# A nanobody against a PIN family toxin

The target is the toxin component of a toxin-antitoxin system, from the PIN family.

Target sequence: MRIVLDTNAVVSALVWGGTPFKLVQAAVDGDLVLCTSPALLTELREVLTRGHLASRLEQRRSSVEEALLLYGALTIAVSPLSVPRVVPSDAEDDHVIAAAVAAEAVFLVSGDRHLLALGNHQGVRIVTPAEAVRLIAVG

Starting nanobody, numbered sequentially rather than by an antibody scheme: QVQLVESGGGLVQAEGSLRLSCLVSGDVFTMLLAGWYRQAPGKQREFVARIFLNYRIYYADSVRGRFTISKDNSKKTLYLQMGSLQPEDTAVYYCRLLTVAGYWGQGTQVTVSS

A model of the two together, with the target as the first chain:
């Protein structure tokens, strides 16, 4: 099954080791396919270069570039044909929805209230990280 | 092109120790996701230990406290220190590396006698 993580979920997984990290480990084991897009990778780079996150990675003998290389290696990039306005209050949410639709993802994983309020969009079910972990039986 | 070569396997008595090495050759810049798996006769390959982004380390429940994964980026080598070995640890041990693509070694046999 293919899934898309919003940027905050990716940051939680790679920097903090939170619940979304279980989804990353499932992808490593071949139990699911993580999908992304060029726009989402650009957003991830921008977020990770914020001083506190970059410093956190450096304290652990890692870097923003290493985290991006790792995530790029774990994911399959899709290129949406368009990015319709779906969430009026947050254009970044439109990019993650476009990626999830283009990937034909089963789940879009997010803690964002705006995305969760959509529930389902063009066959993509929007769920929290905890819901996603439970639904794929990652443990 | 990347190649992984495991070494350090062998025959050891129960409660003994072994250190496995996995030498990475080829055009590899870092070992950002590296790990060990094992396969006992007639069983599926199972996860043993993984290191992630230089610092996040995970172990299978069956080996936690007995095994230690580590790496040396300058030597391009991944290690697995195995202590308190038991007969059920008998398996072929494989290293795995994820860079731009996923790579597996050919395996090294570990046999633990009672």
């Amino acid at each position: 099954m293919r899934i898309v993580l919003d940027t905050n979920a990716v940051v939680s997984a790679l920097v903090w080791g939170g619940t979304p990290f279980k989804l990353v480990q499932a992808a490593v084991d071949g139990d699911l396919v993580l999908c992304t897009s060029p726009a989402l990778l650009t957003e991830l780079r921008e977020v990770l270069t914020r001083g506190h996150l970059a410093s956190r990675l450096e304290q652990r003998r890692s870097s923003v570039e290493e985290a991006l290389l790792l995530y790029g290696a774990l994911t399959i990039a899709v290129s949406p044909l368009s990015v319709p306005r779906v969430v009026p209050s947050d254009a970044e949410d439109d990019h993650v929805i476009a990626a999830a639709v283009a990937a034909e993802a089963v789940f879009l994983v997010s803690g964002d209230r705006h995305l969760l309020a959509l529930g389902n969009h063009q066959g993509v079910r929007i769920v929290t990280p905890a819901e996603a972990v439970r639904l794929i039986a990652v443990g | 092109q990347v190649q992984l070569v495991e070494s350090g396997g062998g025959l050891v008595q129960a409660e003994g120790s072994l250190r496995l090495s996995c030498l990475v050759s080829g055009d590899v810049f870092t070992m950002l996701l590296a790990g060990w798996y094992r396969q006992a006769p007639g069983k599926q390959r199972e996860f043993v230990a993984r290191i992630f982004l230089n610092y996040r380390i995970y172990y299978a429940d069956s080996v936690r406290g007995r095994f230690t994964i580590s790496k040396d980026n300058s030597k391009k080598t991944l290690y697995l220190q195995m202590g308190s070995l038991q007969p059920e640890d008998t398996a072929v041990y494989y290293c795995r590396l994820l860079t731009v693509a996923g790579y597996w070694g050919q395996g090294t046999q570990v046999t633990v006698s009672s």

All structures and changes in binding described here are computed, and none has been checked by experiment.

## CDR2 and its neighbours

After L53V in the binder's CDR2, predicted affinity is lower than for the starting design, our first baseline. The leucine rests against target L14, A67 and L70, whereas the mutant cannot be placed reliably. Valine is shorter and branches close to the backbone, so it may not reach that hydrophobic patch. We keep leucine.

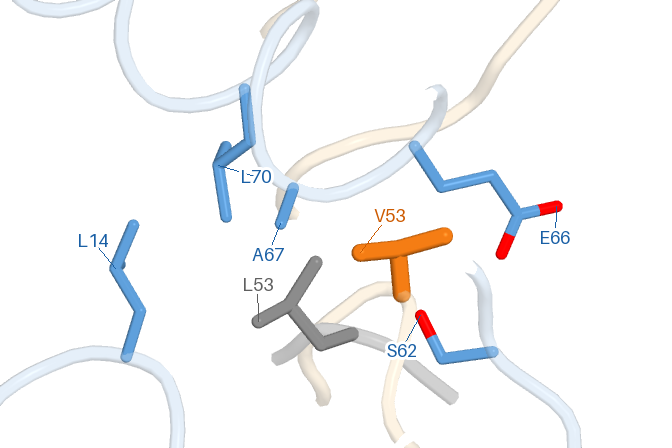
L53V laid onto the baseline pose near target L14, A67 and L70, with the old side chain gray, the new one orange and target residues blue. Here and below, any dashes link polar atoms that lie close in one sampled model; the text follows the consensus of the predictions, so the two can differ.

In the mutant combining L33R (CDR1), N54D (CDR2) and R96I (CDR3), predicted recognition is poorer than in the baseline. Binder L33 lies against target V28 and L70, N54 hydrogen-bonds to target E66 and the R61 backbone, and R96 to the target V28 backbone. The mutant has no trustworthy pose. Charge on a greasy patch, an acid beside an acid and a missing donor are all plausible causes. None of the mutations is kept.

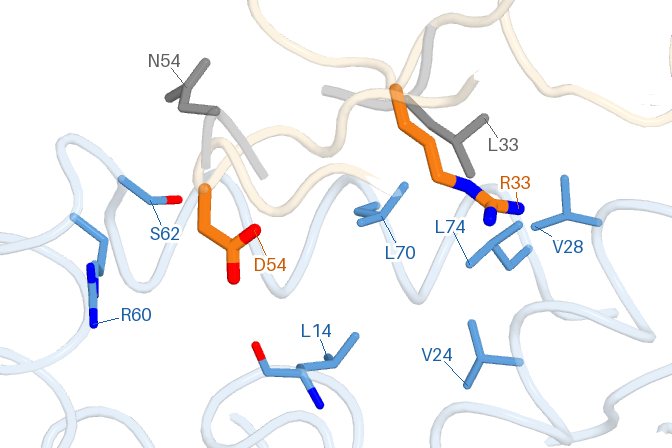
L33R and N54D laid onto the baseline pose near target V28, R60, S62 and L70.

R56F in CDR2 is expected to raise affinity greatly. The arginine only grazes target W16, G17 and F21, while phenylalanine settles against all of them plus L14 and V15. This largely nonpolar surface probably suits a ring better than a charged tip. The gain comes even though hydrogen bonds from binder Y37 to target D29 and from binder N54 to target E66 disappear. This mutant becomes the baseline.

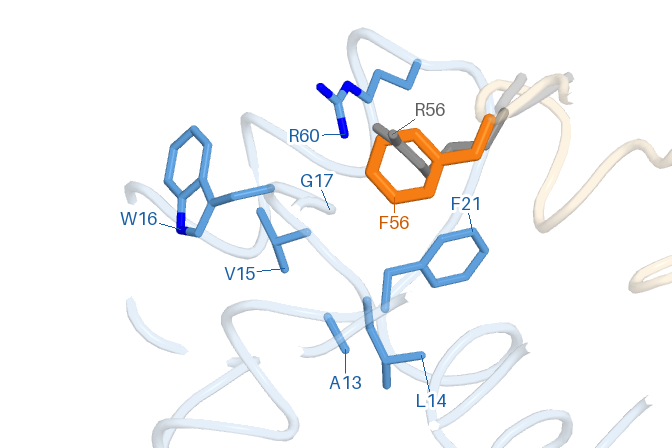
R56F among target L14, V15, W16, G17 and F21.

The computed effect of L32N (CDR1) with Y55W and Y58W (CDR2) is negative for binding. Binder N32 hydrogen-bonds to target E66 and keeps L70, but gives up the leucine's contact with L69. Binder W55 stays beside target R60 and gains V15, but loses L57, S62 and the tyrosine's bond to the L14 backbone. Binder W58 meets target F21 and Q25, as tyrosine does. The new contacts apparently do not repay the losses, and the baseline stands.

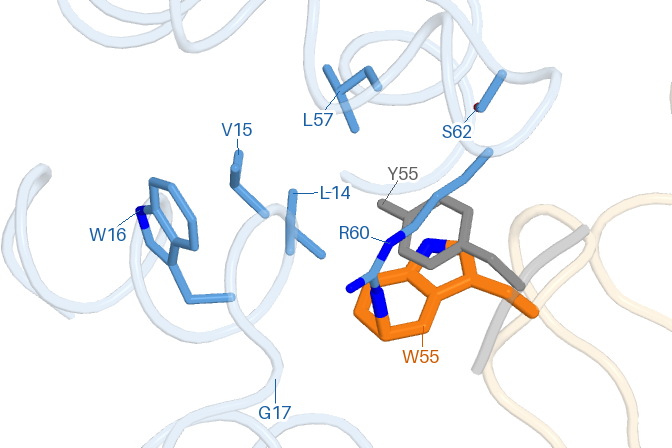
Y55W near target L14, V15, L57, R60 and S62.

## The CDR1 edge

After L32P and A34I, in and beside CDR1, predicted affinity is higher. Proline covers the same target residues as leucine, E66, L69 and L70, and position 34 makes no lasting contact either way. Elsewhere, binder T30 reaches target E66 and binder L53 regains target L14, while binder L33 and L98 leave target V28. A stiffer or better-supported loop could explain the gain, but the mutations cannot be separated. Both enter the baseline.

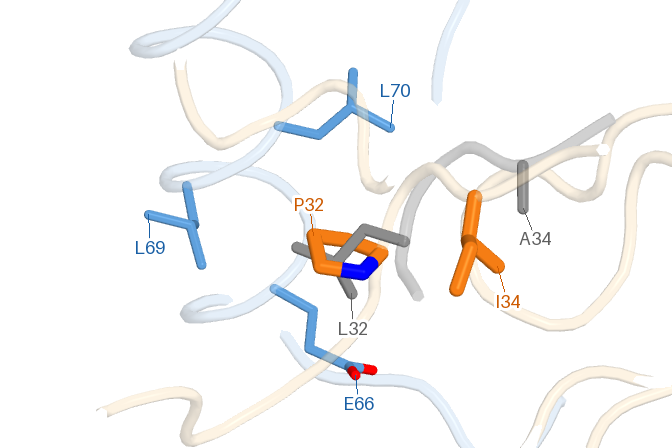
L32P and A34I, with target E66, L69 and L70.

In the F29S mutant, also in CDR1, predicted recognition about equals the baseline's. Neither side chain engages the target steadily, which probably explains why so different a residue is tolerated. Phenylalanine stays.

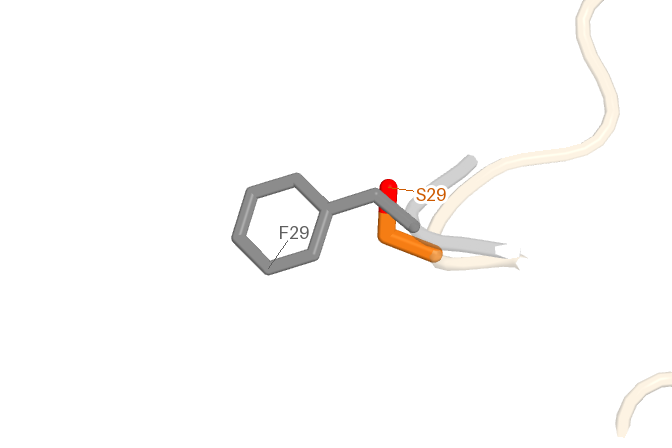
F29S, with no target residue near enough to draw.

## The F21 helix and surrounding contacts

F52I in CDR2 is expected to leave affinity about intact. Phenylalanine spans target F21, Q25, V28 and L70, and isoleucine retains only F21. Binder L33 now reaches target V28, so neighbouring side chains may make up for the smaller residue. The baseline is unchanged.

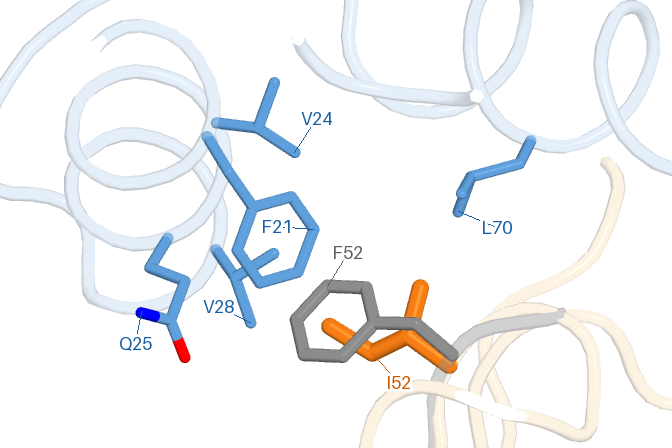
F52I beside target F21, Q25, V28 and L70.

Computed against the same baseline, F52I with Y55F and Y58F, all in CDR2, is positive for binding. Binder I52 again touches only target F21. Binder F55 keeps target R60 but loses L57 and, lacking a hydroxyl, the bond to the L14 backbone. Binder Y58 only brushes target Q25 in this baseline, whereas F58 lies against both F21 and Q25. Hydrogen bonds also return from binder Y37 to target D29 and from binder R50 to target Q25.

Since F52I alone is neutral, the gain seems to need one or both of the other mutations, perhaps letting this face sit closer. All three are carried forward.

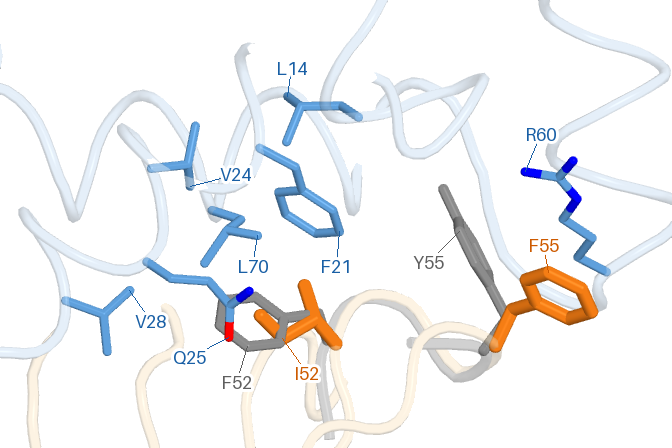
F52I and Y55F with target L14, F21, Q25, V28 and R60.

After T99S in CDR3, predicted affinity is about the same. Both residues only skim target L69 and A73, so threonine's methyl group seems to add little. The mutation is not adopted here.

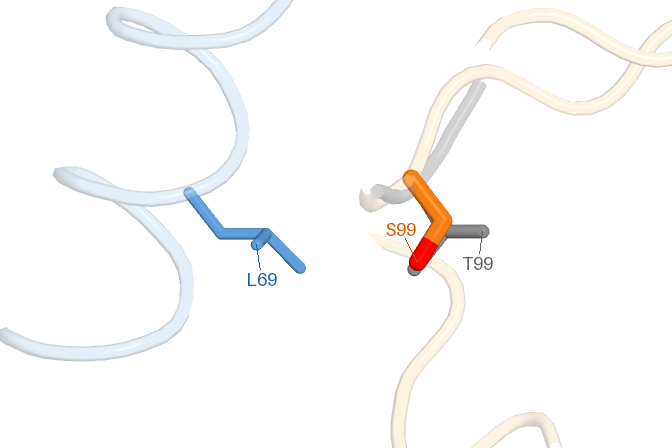
T99S near target L69.

In the mutant with I52F and F58Y (CDR2) plus A101S (CDR3), predicted recognition is poorer. Binder F52 recovers target V28 and L70, but Y58 loses target F21, and position 101 stays out of contact. Binder Y37 and R96 lose their hydrogen bonds to target D29 and the V28 backbone. Extra packing at 52 evidently does not guarantee a better interface, and we keep the baseline.

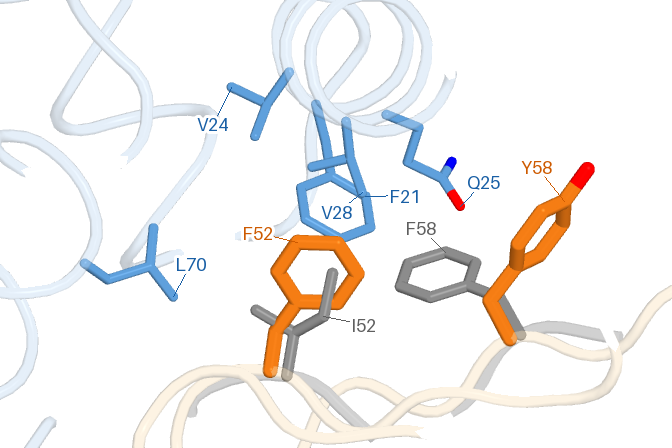
I52F and F58Y beside target F21, Q25, V28 and L70.

L33D (CDR1) with I52T and L53I (CDR2) is expected to lower affinity sharply. In the baseline these binder positions cover target V28, L70, F21, L14, E66 and A67; the mutant has no dependable placement. Aspartate and threonine bring polarity to a mostly hydrophobic surface, and isoleucine branches early, like the valine tried at 53. Any of these could contribute, and all are dropped.

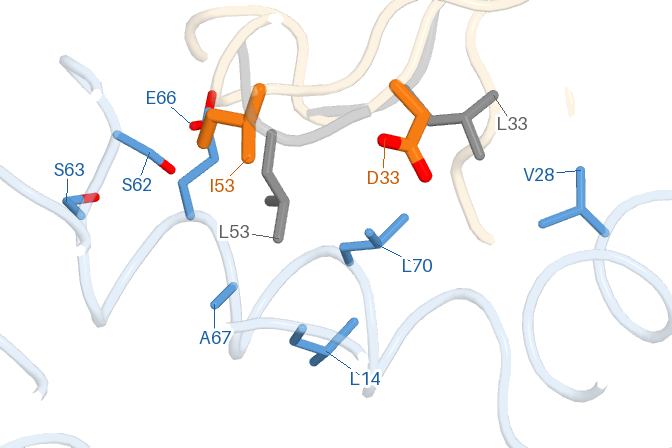
L53I and L33D laid onto the baseline pose near target L14, V28, A67 and L70.

The computed effect of I52L with F58A, both in CDR2, is strongly negative for binding. Binder L52 keeps target F21 and adds L70, but A58 is too short to follow the ring onto target F21 and Q25. Binder Y37, R50 and R96 also lose hydrogen bonds to target D29, Q25 and V28, respectively. The missing ring is the likelier cause, though it is not tested alone. The baseline stays.

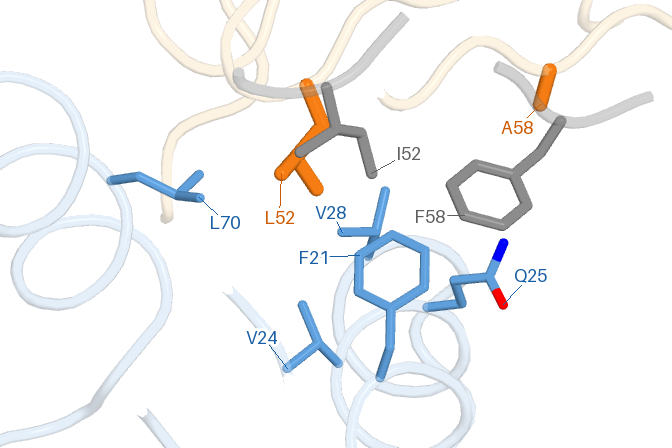
I52L and F58A beside target F21, Q25 and L70.

## CDR3 and the L69 to L74 stretch

After V100L and A101G in CDR3, predicted affinity is essentially unchanged. Leucine touches target L69 just as valine does, and position 101 remains clear of the target. Binder R96 adds some packing against target V28, to no evident benefit. Neither mutation is kept.

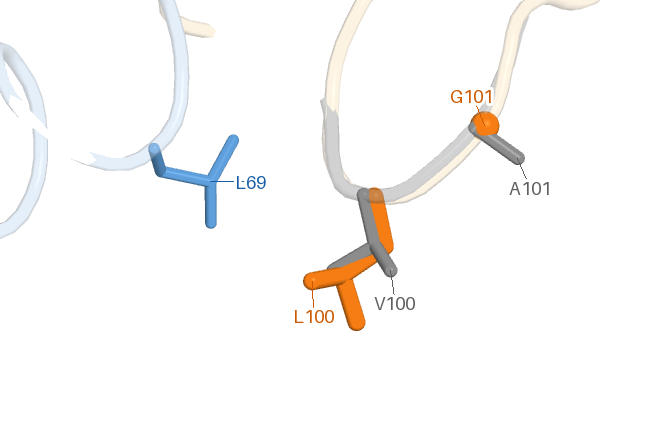
V100L and A101G, with target L69.

In the CDR3 mutant carrying L98I, T99S and G102D, predicted recognition improves. Binder I98 keeps target L74 but gives up the leucine's contacts with L70 and A73. Binder S99 still skims target L69 and A73, D102 makes no steady contact, and binder I52 gains target Q25. These contacts do not readily explain the gain. T99S alone is neutral, which points to L98I, G102D or the combination. This is the new baseline.

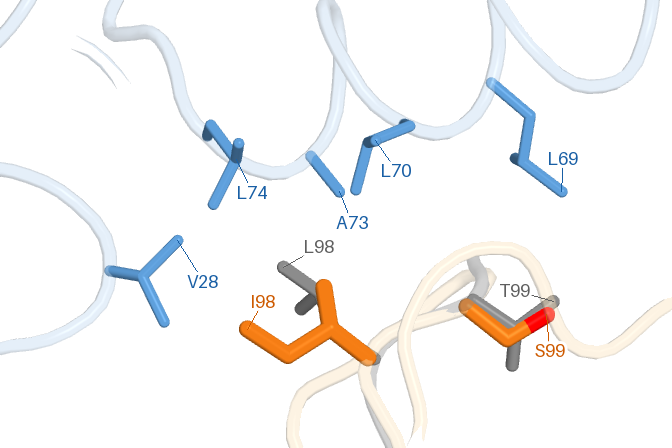
L98I and T99S near target L69, L70, A73 and L74.

## CDR2 at the L14 to G17 segment

I52Q, L53Q and F56W, together in CDR2, are expected to lower affinity. Binder Q52 keeps target F21, adds L70 and hydrogen-bonds to Q25. Binder Q53 bonds to the target L14 backbone and keeps L70, but loses the leucine's packing with L14, E66 and A67. Binder W56 retains target L14, G17 and F21 but not W16. Amides are costly to strip of water, so the new bonds may not replace the lost packing. The baseline holds.

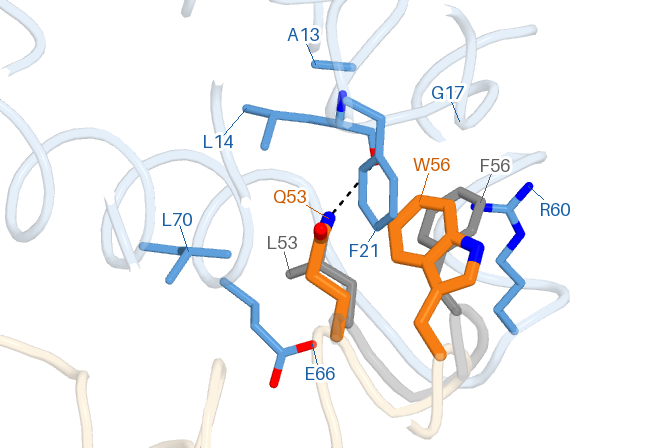
F56W and L53Q near target L14, G17, F21, E66 and L70.

Computed against the baseline, N54D and F56Y (CDR2) with R96K (CDR3) are strongly negative for binding. Binder D54 loses asparagine's contacts with target R61 and sits near the like charge of target E66. Binder Y56 hydrogen-bonds to the target backbone at A13, L14 and G17, but leaves W16. Binder K96 does not reproduce arginine's bond to the target V28 backbone, and binder Y37 and R50 lose theirs to target D29 and Q25. Repulsion and lost polar anchors plausibly outweigh the new bonds, and the mutant is set aside.

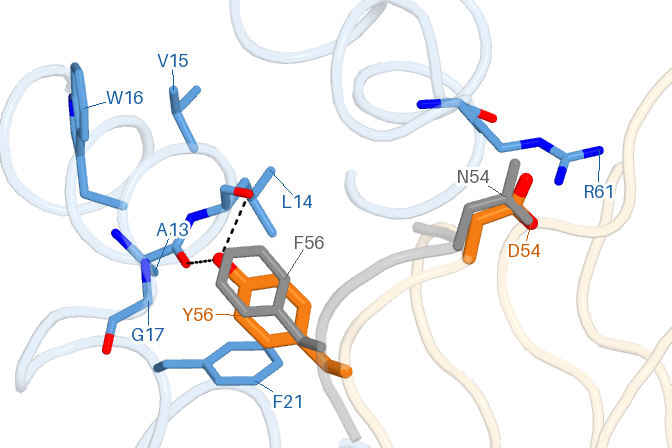
F56Y and N54D near target A13, L14, W16, G17 and R61.

## What the target asks of a binder

The best design carries L32P, A34I, F52I, Y55F, R56F, Y58F, L98I, T99S and G102D. It is predicted to bind far better than the start, with a confidently modelled interface.

Final sequence: QVQLVESGGGLVQAEGSLRLSCLVSGDVFTMPLIGWYRQAPGKQREFVARIILNFFIFYADSVRGRFTISKDNSKKTLYLQMGSLQPEDTAVYYCRLISVADYWGQGTQVTVSS

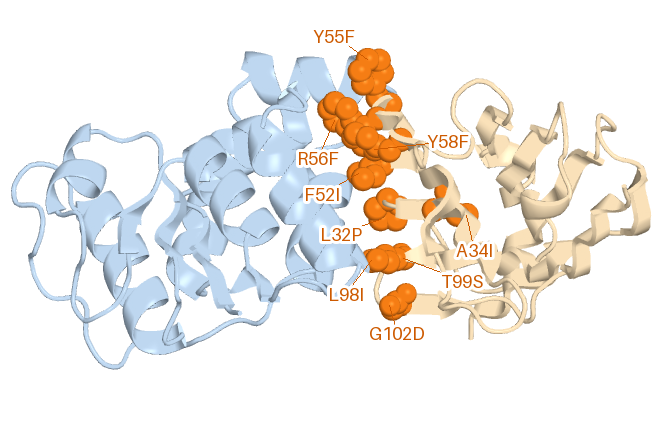
The final complex, with the target pale blue, the binder pale orange and side chains that differ from the start as orange spheres.

The predictions favor a hydrophobic centre built mainly from CDR2. The clearest single-mutation evidence supports phenylalanine at binder 56, against target L14, W16, G17 and F21, and leucine at binder 53, against target L14, A67 and L70. Combined mutants support phenylalanine at binder 58 over target F21 and Q25, with isoleucine beside it at 52 and phenylalanine at 55 against target R60. Nonpolar binder P32, L33 and I98 cover target V28, L69, L70 and L74.

Around this centre, the favored design keeps specific polar partners: binder Y37 and R50 for target D29 and Q25, R96 for the target V28 backbone, and neutral N54 for the target R61 backbone. Binder 29 and 99 to 101 appear more tolerant.

The models argue against valine at binder 53 and, less directly because these come in combinations, against charge at 33, an acid at 54, polar residues at 52 and 53, a small residue at 58 and replacing R96. Above all, they give little reason to trade well-fitted hydrophobic packing for extra hydrogen bonds.